Substitutions in a minibinder against a bacterial DUF1844 domain-containing protein

Target sequence: MEKTDFVELLHFLYILCWQALGKVPNPVSGKPEKNLQFAKRLIDILETLEVKTKGNLEEDEKTMLEDTLRDLRLNYVDEMSKEQSSDSSNNPESEQSQSKDEQGQTDNKNSDNS

Starting binder sequence: GLSEEEKIEYAKYIAENHKNKAVRVMGLQAYYNLRGILELLEAVESDEDGELSPELRRELKRELRELFRRMFRNFIRFVRAN

Predicted complex (target, then binder):
Amino acid sequence: MEKTDFVELLHFLYILCWQALGKVPNPVSGKPEKNLQFAKRLIDILETLEVKTKGNLEEDEKTMLEDTLRDLRLNYVDEMSKEQSSDSSNNPESEQSQSKDEQGQTDNKNSDNS
Amino acid sequence: GLSEEEKIEYAKYIAENHKNKAVRVMGLQAYYNLRGILELLEAVESDEDGELSPELRRELKRELRELFRRMFRNFIRFVRAN
Repeated sequence: MEKTDFVELLHFLYILCWQALGKVPNPVSGKPEKNLQFAKRLIDILETLEVKTKGNLEEDEKTMLEDTLRDLRLNYVDEMSKEQSSDSSNNPESEQSQSKDEQGQTDNKNSDNS
Repeated sequence: GLSEEEKIEYAKYIAENHKNKAVRVMGLQAYYNLRGILELLEAVESDEDGELSPELRRELKRELRELFRRMFRNFIRFVRAN
């Protein structure tokens, strides 16, 4: 682990975001505490850091920040997709996203052995 | 068992070496949190002329030690489950 203050800041924000995505548990409770609104705010903070540090990062720091943002964005989109039920991706959904999700997806996805 | 420093080093080892990314993130989290708790314990211990009453110092140390133990236990539980 590199010991620069910037690297430690990145680690801190990365860990917090992973907690907010529900991918690692809260270390005190031992339970996942998903909060996608907070995860989005953390990603926005990291994006602001990328802008404000442009041209001032070591190569490894720049790569680490870029990789961090890419990883978090992909996981954020994936978690948002789960909450909105992916069945209705063709239209902007203005109805409540959970009404379809209660049925699950198509009944026909038993290929995994049910 | 392991001393606090040994537990912190184990968390670092997991963060650097485990094949599962979530477990590596959990290791990184444990490393920073447990180090931070140990640094706070040292700060509380060294605040003898500061603003903490002896009773408050004792209580803070007890709470920090409990927090350390709980976080390490939850970390190990996650490692064993994955």

All structures and binding outcomes here are computed predictions, with no affinity measurements behind them.

Step 1. Gln29Phe/Leu38Tyr gave a large predicted loss against the starting design, which remained the baseline. Gln29, on binder helix 2, had touched target Ile15 and Pro27 and hydrogen-bonded to target Gln19, while Leu38 had no steady contact. The variant could not be placed reliably on the target. A rigid ring may have crowded position 29, though Tyr38 could also have contributed.

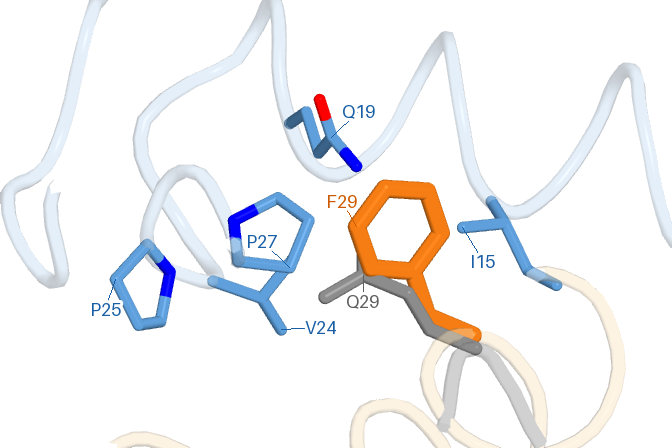
Gln29Phe laid onto the earlier pose, with the old side chain gray, the new one orange, and target residues including Ile15, Gln19 and Pro27 blue. Each close-up shows one of several predicted models, with close polar atoms joined by dashes; a bond that most other predictions lack is treated as absent in the text.

Step 2. Val25Glu/Met26Tyr was computed to be strongly unfavorable and yielded no dependable binding mode. On helix 2, Val25 had nestled among target Tyr14, Ile15, Trp18 and Val24, and Met26 had rested on target Pro25. Burying a carboxylate in valine's hydrophobic site would probably be costly, but the pair was not separated.

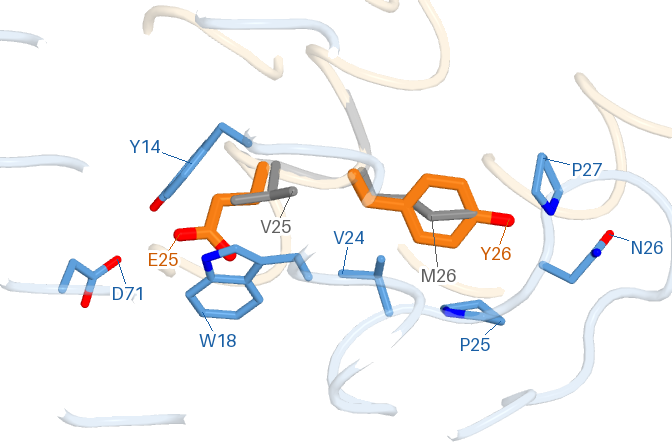
Val25Glu/Met26Tyr laid onto the earlier pose near target Tyr14, Trp18, Val24 and Pro25.

Step 3. Tyr32Trp/Met71Gln was predicted to diminish binding sharply. Tyr32, on helix 2, had lain against target Glu8 and His11, hydrogen-bonding to the latter, and Met71, on helix 3, had met target Pro27. With the new pose uncertain, losing the tyrosine hydroxyl and setting a polar amide against proline were both plausible causes.

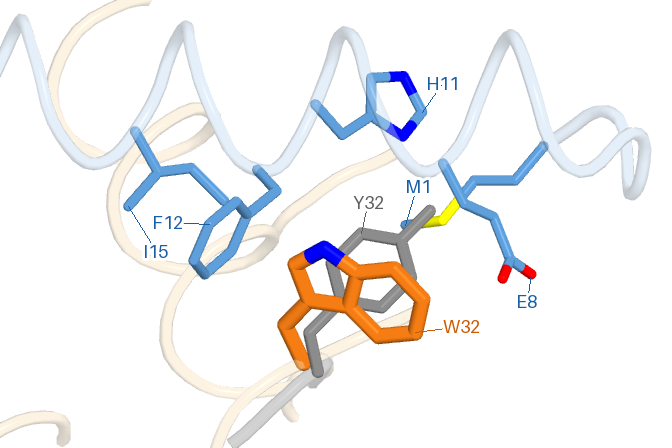
Tyr32Trp laid onto the earlier pose beside target Glu8, His11 and Ile15.

Step 4. Met26Ile/Leu28Trp was predicted to destabilize the complex severely, and no trustworthy pose emerged. Leu28, on helix 2, had fitted against target His11 and Ile15, where an indole may have been too large. Branched isoleucine might also have lacked methionine's reach toward target Pro25.

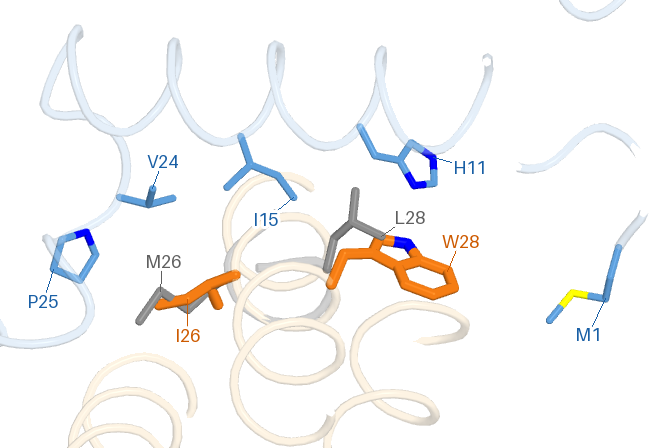
Met26Ile/Leu28Trp with target His11, Ile15, Val24 and Pro25.

Step 5. Ala22Pro/Gln29Leu brought a predicted gain and became the baseline. Pro22 kept alanine's contact with target Trp18. Leu29 still touched target Ile15 and Pro27 but gave up the hydrogen bond to Gln19, and binder Met26 now also reached target Pro27. Proline may have steadied the start of helix 2 or fitted well against the indole, although neither substitution could be credited alone.

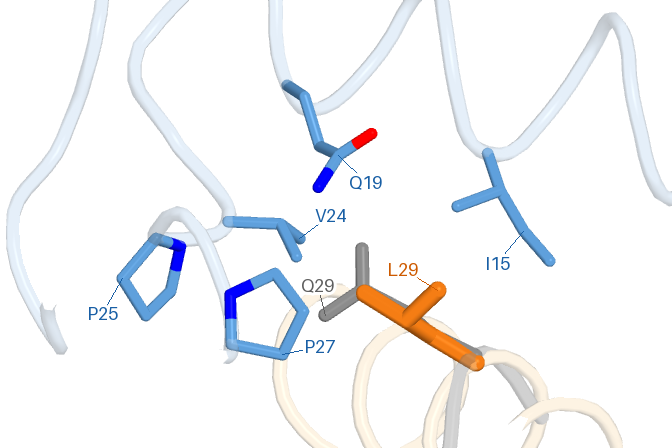
Gln29Leu among target Ile15, Gln19 and Pro27.

Step 6. Leu28Phe/Asn74Asp produced a large predicted loss, leaving the binder's placement unresolved. Asn74, on helix 3, had hydrogen-bonded to the backbone of target Pro27 and Val28 and touched Gly30. Aspartate cannot donate hydrogen bonds to backbone carbonyls as an amide can, which may have mattered, as may the ring introduced beside target His11 and Ile15.

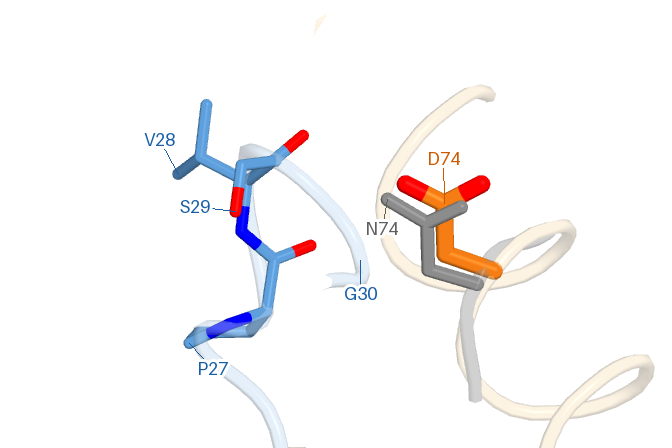
Asn74Asp laid onto the earlier pose beside target Pro27, Val28, Ser29 and Gly30.

Step 7. Leu28Trp/Arg70Gln was expected to hurt binding badly. Arg70, on helix 3, had leaned on target Val28, which a shorter glutamine might cover less well. As in step 4, a variant with tryptophan at 28 had no credible pose, strengthening the suspicion of crowding at target His11 and Ile15.

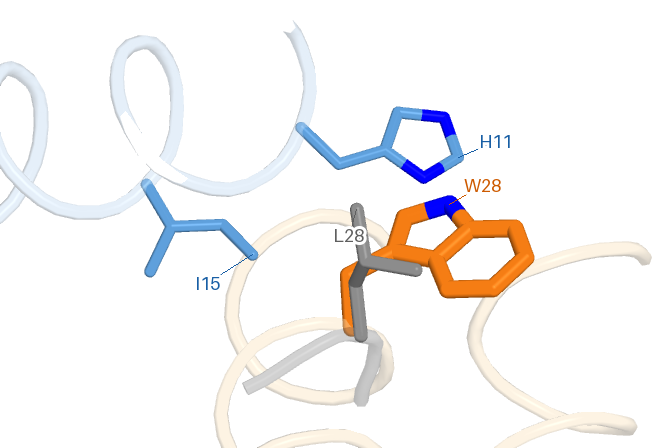
Leu28Trp next to target His11 and Ile15.

Step 8. Met26Phe/Arg57Glu was predicted to boost binding, and both substitutions were carried forward. Phe26 met the same target residues as methionine had by then, Val24, Pro25 and Pro27, perhaps fitting these nonpolar loop residues better with its flat ring. Position 57, on helix 3, had no steady contact before or after, though an indirect effect remained possible. Binder Lys21 lost its close packing with target Asp71 but kept their salt bridge.

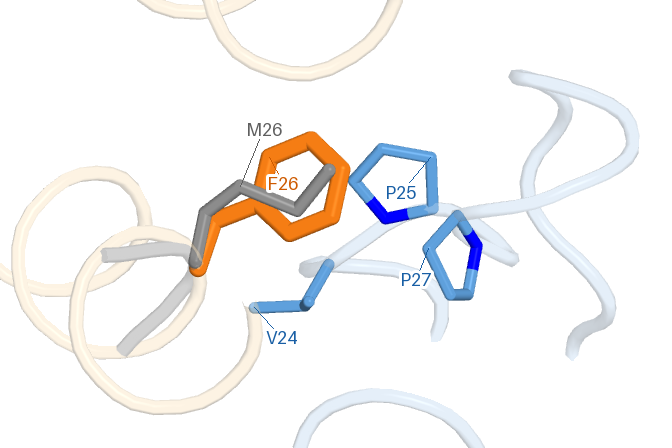
Met26Phe against target Val24, Pro25 and Pro27.

Step 9. Lys21Ser/Leu29Tyr/Phe78Leu was computed to be highly unfavorable, with no convincing pose. Serine could not reproduce Lys21's salt bridge to target Asp71, and leucine removed the helix 3 ring that had covered target Pro25. Tyr29 echoed the aromatic residue of step 1, again suggesting limited room between target Ile15 and Pro27, without isolating the cause.

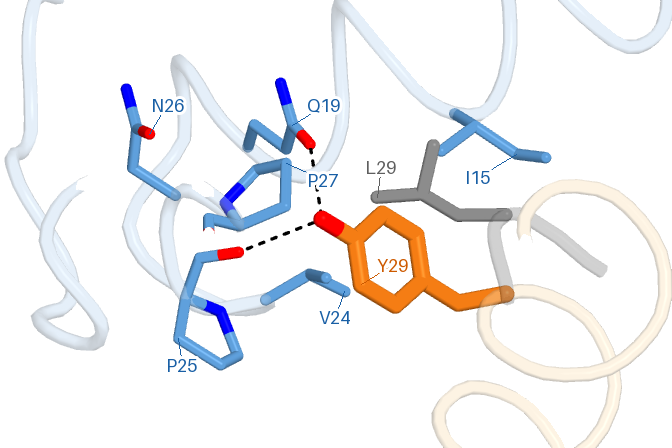
Leu29Tyr among target Ile15, Gln19, Pro25 and Pro27.

Step 10. Leu29Asn/Arg70Ile was predicted to destabilize the complex greatly. Asn29 held on to target Ile15 but lost Pro27. Ile70 still touched target Val28, but its hydrocarbon side chain could not replace the hydrogen bond arginine made to that backbone in the baseline. The binder shifted, and a salt bridge between its helix 2 residue Arg35 and target Glu8 disappeared.

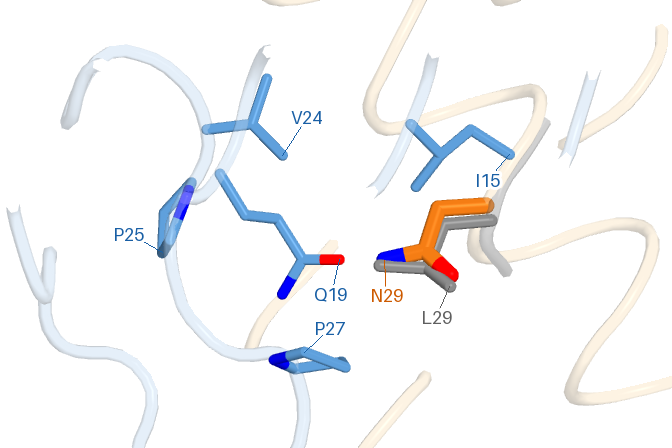
Leu29Asn near target Ile15, Gln19 and Pro27.

Step 11. Pro22Tyr/Leu28Asp led to a steep predicted loss. Tyr22 preserved proline's contacts with target Trp18 and Lys23, whereas Asp28 kept target Ile15 and lost His11. Binder Leu67 gained contact with target Val28, but binder Lys21 and Val25 came away from target Trp18 and Tyr14, respectively. A charge beside Ile15 or a bulkier residue at 22 may have unseated helix 2.

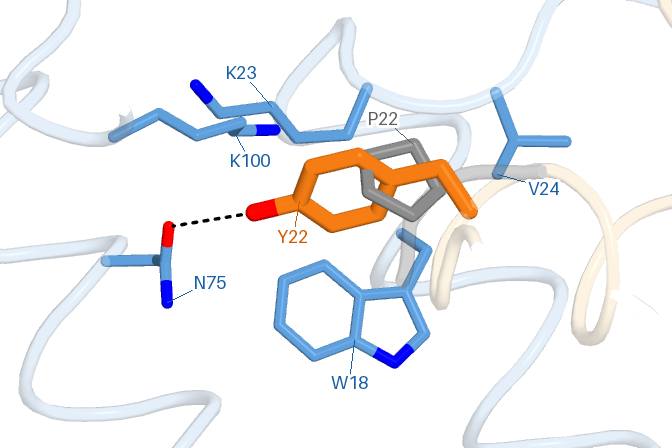
Pro22Tyr beside target Trp18, Lys23 and Val24.

Step 12. Lys21Thr/Phe26Tyr/Met71Glu was expected to hurt considerably. Thr21 stayed on target Trp18 without the Asp71 salt bridge. Tyr26 lost target Pro27, and Glu71 only grazed it. Binder Arg70 also left target Val28, while binder Asn74 lost its hydrogen bond to that residue and its contact with Gly30. Added polarity around Pro27 probably loosened the hold on the whole loop.

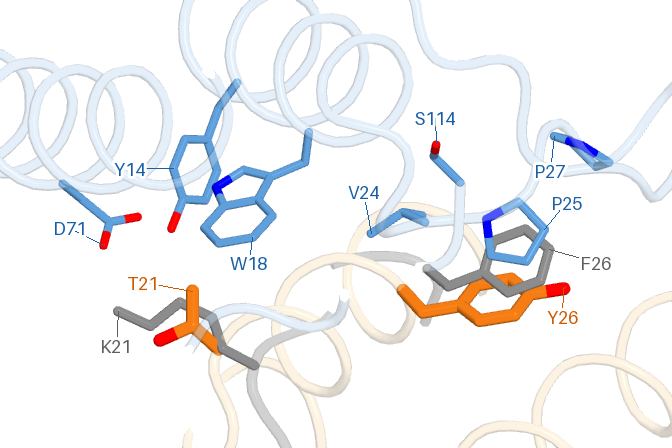
Phe26Tyr/Lys21Thr with target Trp18, Val24, Pro25, Pro27 and Asp71.

Step 13. Lys12Arg/Leu29Asn left predicted binding about level, so the baseline stood. Arg12, on helix 1, picked up a contact with target Met1, Asn29 again kept target Ile15 without Pro27, and binder Lys21 regained close packing with target Asp71. Asparagine was thus tolerable here, pointing to Arg70Ile as the likelier problem in step 10.

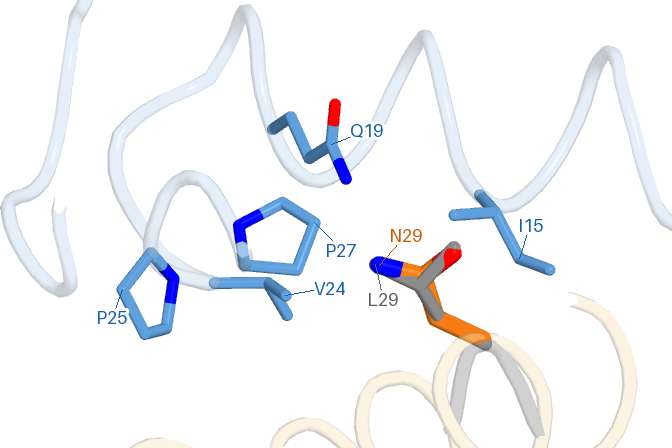
Leu29Asn with target Ile15, Gln19, Val24 and Pro27.

Step 14. Arg35Val/Leu67Met was predicted to diminish binding greatly. Val35 removed the salt bridge to target Glu8, and Met67, on helix 3, lost leucine's faint contact with target Val28. The ion pair seemed the more substantial sacrifice, though either substitution might also have disturbed the binder's helices.

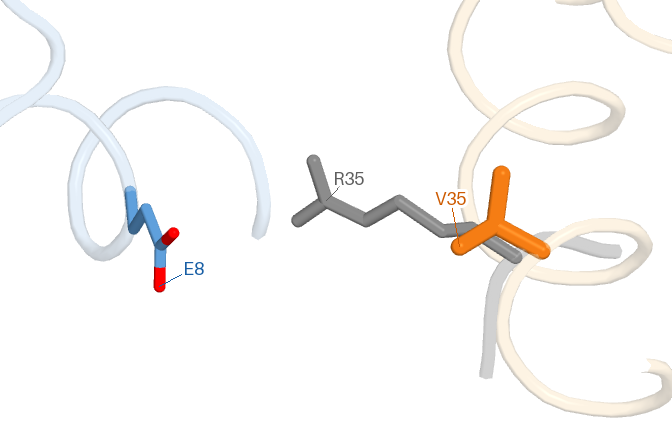
Arg35Val near target Glu8.

Step 15. Glu57Ser/Asn74Pro came out as a large predicted loss. Position 57 stayed clear of the target. Pro74 touched target Pro27 and Gly30 but made neither of asparagine's backbone hydrogen bonds, and binder Arg70 slipped off target Val28. Like Asp74, proline lacked a hydrogen-bond donor, and it may also have distorted helix 3.

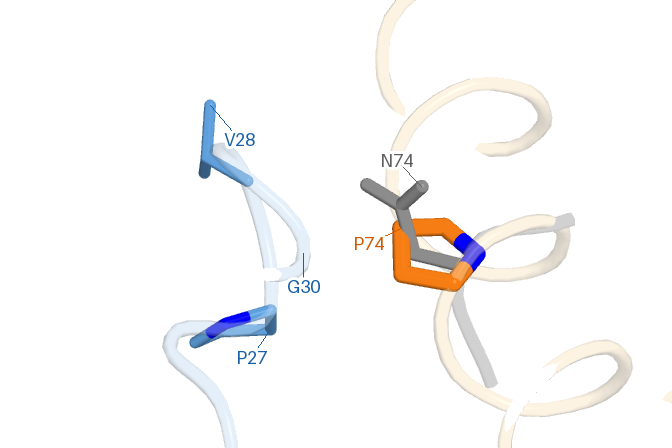
Asn74Pro with target Pro27, Val28 and Gly30, the old binder laid onto the new pose.

Step 16. Lys21Pro/Leu29Ala/Glu42Asp was computed to be roughly neutral and was not kept. Pro21 retained target Trp18 without the Asp71 salt bridge, Ala29 touched only target Ile15, and position 42, on helix 2, remained outside the interface. Both the salt bridge and leucine's bulk appeared dispensable in this combination, so the losses in steps 9 and 12 probably had other causes.

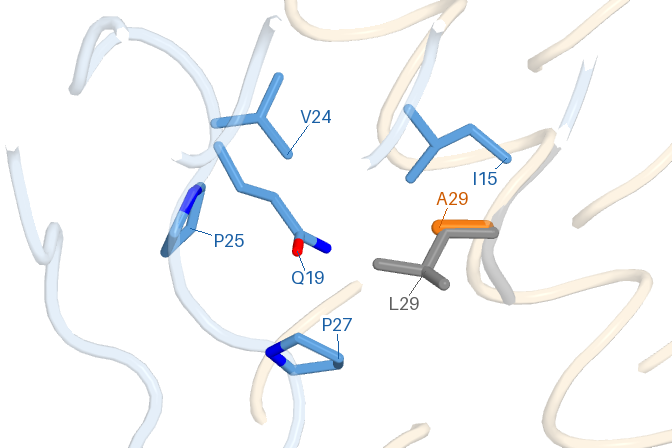
Leu29Ala facing target Ile15, Gln19 and Pro27.

Step 17. Leu28Ile/Tyr32Met was computed to be very unfavorable. Ile28 reached only target Ile15, and Met32 merely brushed that residue, abandoning tyrosine's contacts with target Glu8 and His11 and its hydrogen bond. Binder Arg35 lost its salt bridge too, while binder Leu67 settled against target Val28. Releasing target His11 from both sides plausibly loosened this end of the interface.

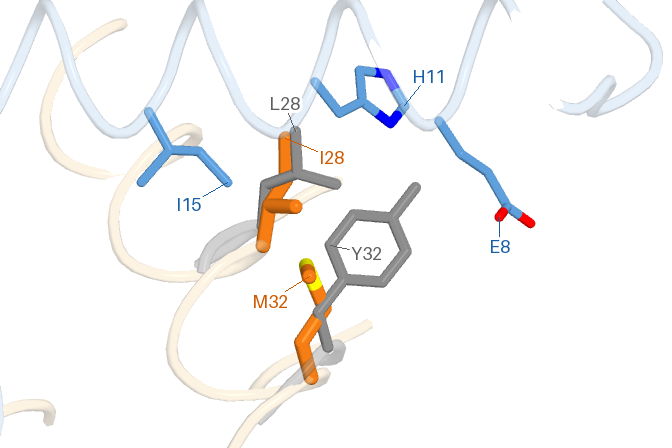
Tyr32Met/Leu28Ile with target Glu8, His11 and Ile15.

Step 18. Val25Thr/Leu28His was predicted to destabilize the complex heavily, and the pose became unreliable. Threonine is close to valine in shape but brought a hydroxyl to the site lined by target Tyr14, Ile15, Trp18 and Val24. Histidine put a polar ring beside target His11 and Ile15. Either could have spoiled the hydrophobic fit.

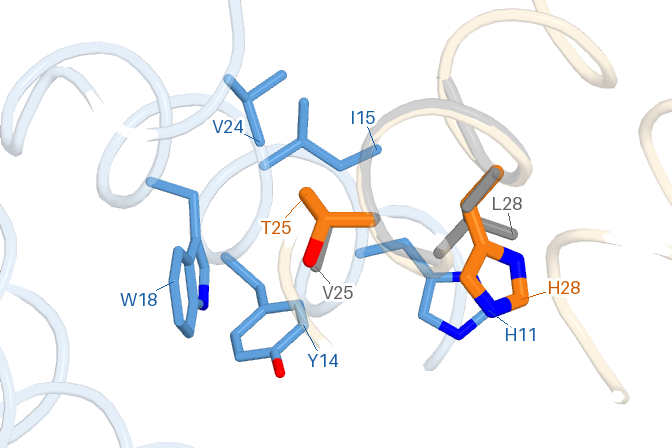
Val25Thr/Leu28His laid onto the earlier pose near target His11, Tyr14, Ile15, Trp18 and Val24.

Step 19. Gly1Gln/Leu29Asn/Leu56Glu was predicted to stabilize the complex and became the baseline. Asn29 kept target Ile15 and lost Pro27, and binder Lys21 again lay close against target Asp71. Neither the N-terminal residue nor position 56, on helix 3, had a steady target contact before or after. The same changes at 29 and 21 had accompanied a neutral result in step 13, so the contacts did not explain the gain.

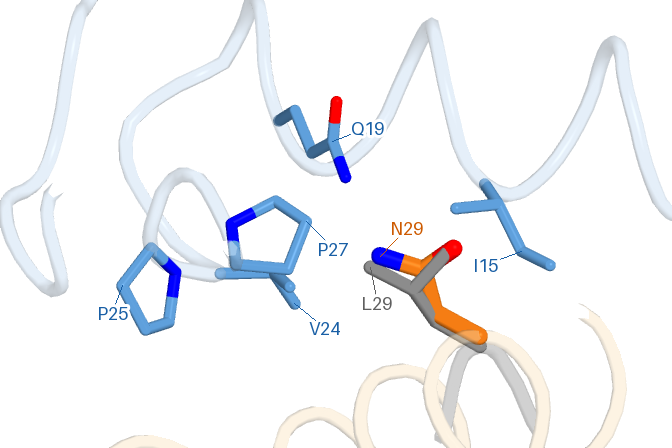
Leu29Asn alongside target Ile15, Gln19, Pro25 and Pro27.

The best design was that of step 19, which differed from the start by Gly1Gln/Ala22Pro/Met26Phe/Gln29Asn/Leu56Glu/Arg57Glu. It showed a large predicted gain over the start and a confidently modelled interface.

Final binder sequence: QLSEEEKIEYAKYIAENHKNKPVRVFGLNAYYNLRGILELLEAVESDEDGELSPEEERELKRELRELFRRMFRNFIRFVRAN

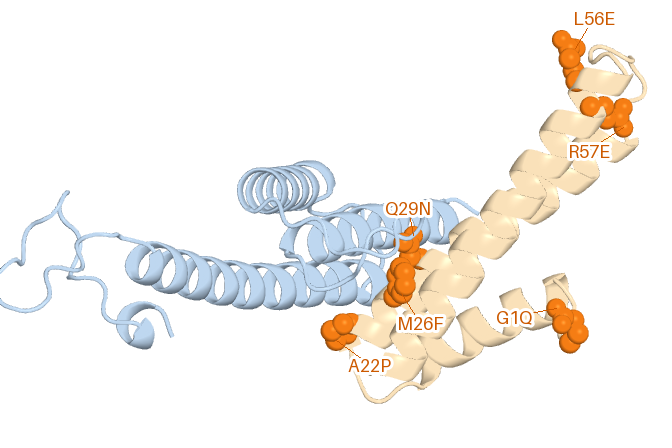
The whole final complex, with the target pale blue, the binder pale orange and the side chains that differ from the start as orange spheres.

The predictions favored a snug, nonpolar fit of binder helix 2 against the target's helix, although every preference was inferred from combined substitutions. Val25 occupied the site formed by target Tyr14, Ile15, Trp18 and Val24, with Pro22 against Trp18. Leu28 lay on target His11 and Ile15, and every replacement tried there, whether aromatic, charged or isoleucine, accompanied a large predicted loss. Beside it, the predictions favored Tyr32 hydrogen-bonding to target His11 and Arg35 pairing with target Glu8.

On the target's loop, they favored hydrophobic cover for Pro25 and Pro27 from binder Phe26, Met71 and Phe78, together with Arg70 against target Val28 and the Asn74 amide bonding to the backbone. Position 29 accepted leucine, asparagine or alanine, and the Lys21 salt bridge appeared optional. The changes to avoid, by these predictions, were polar groups at 25 or 71, tyrosine at 26, aromatic rings at 28 or 29, and loss of the hydrogen-bond donor at 74.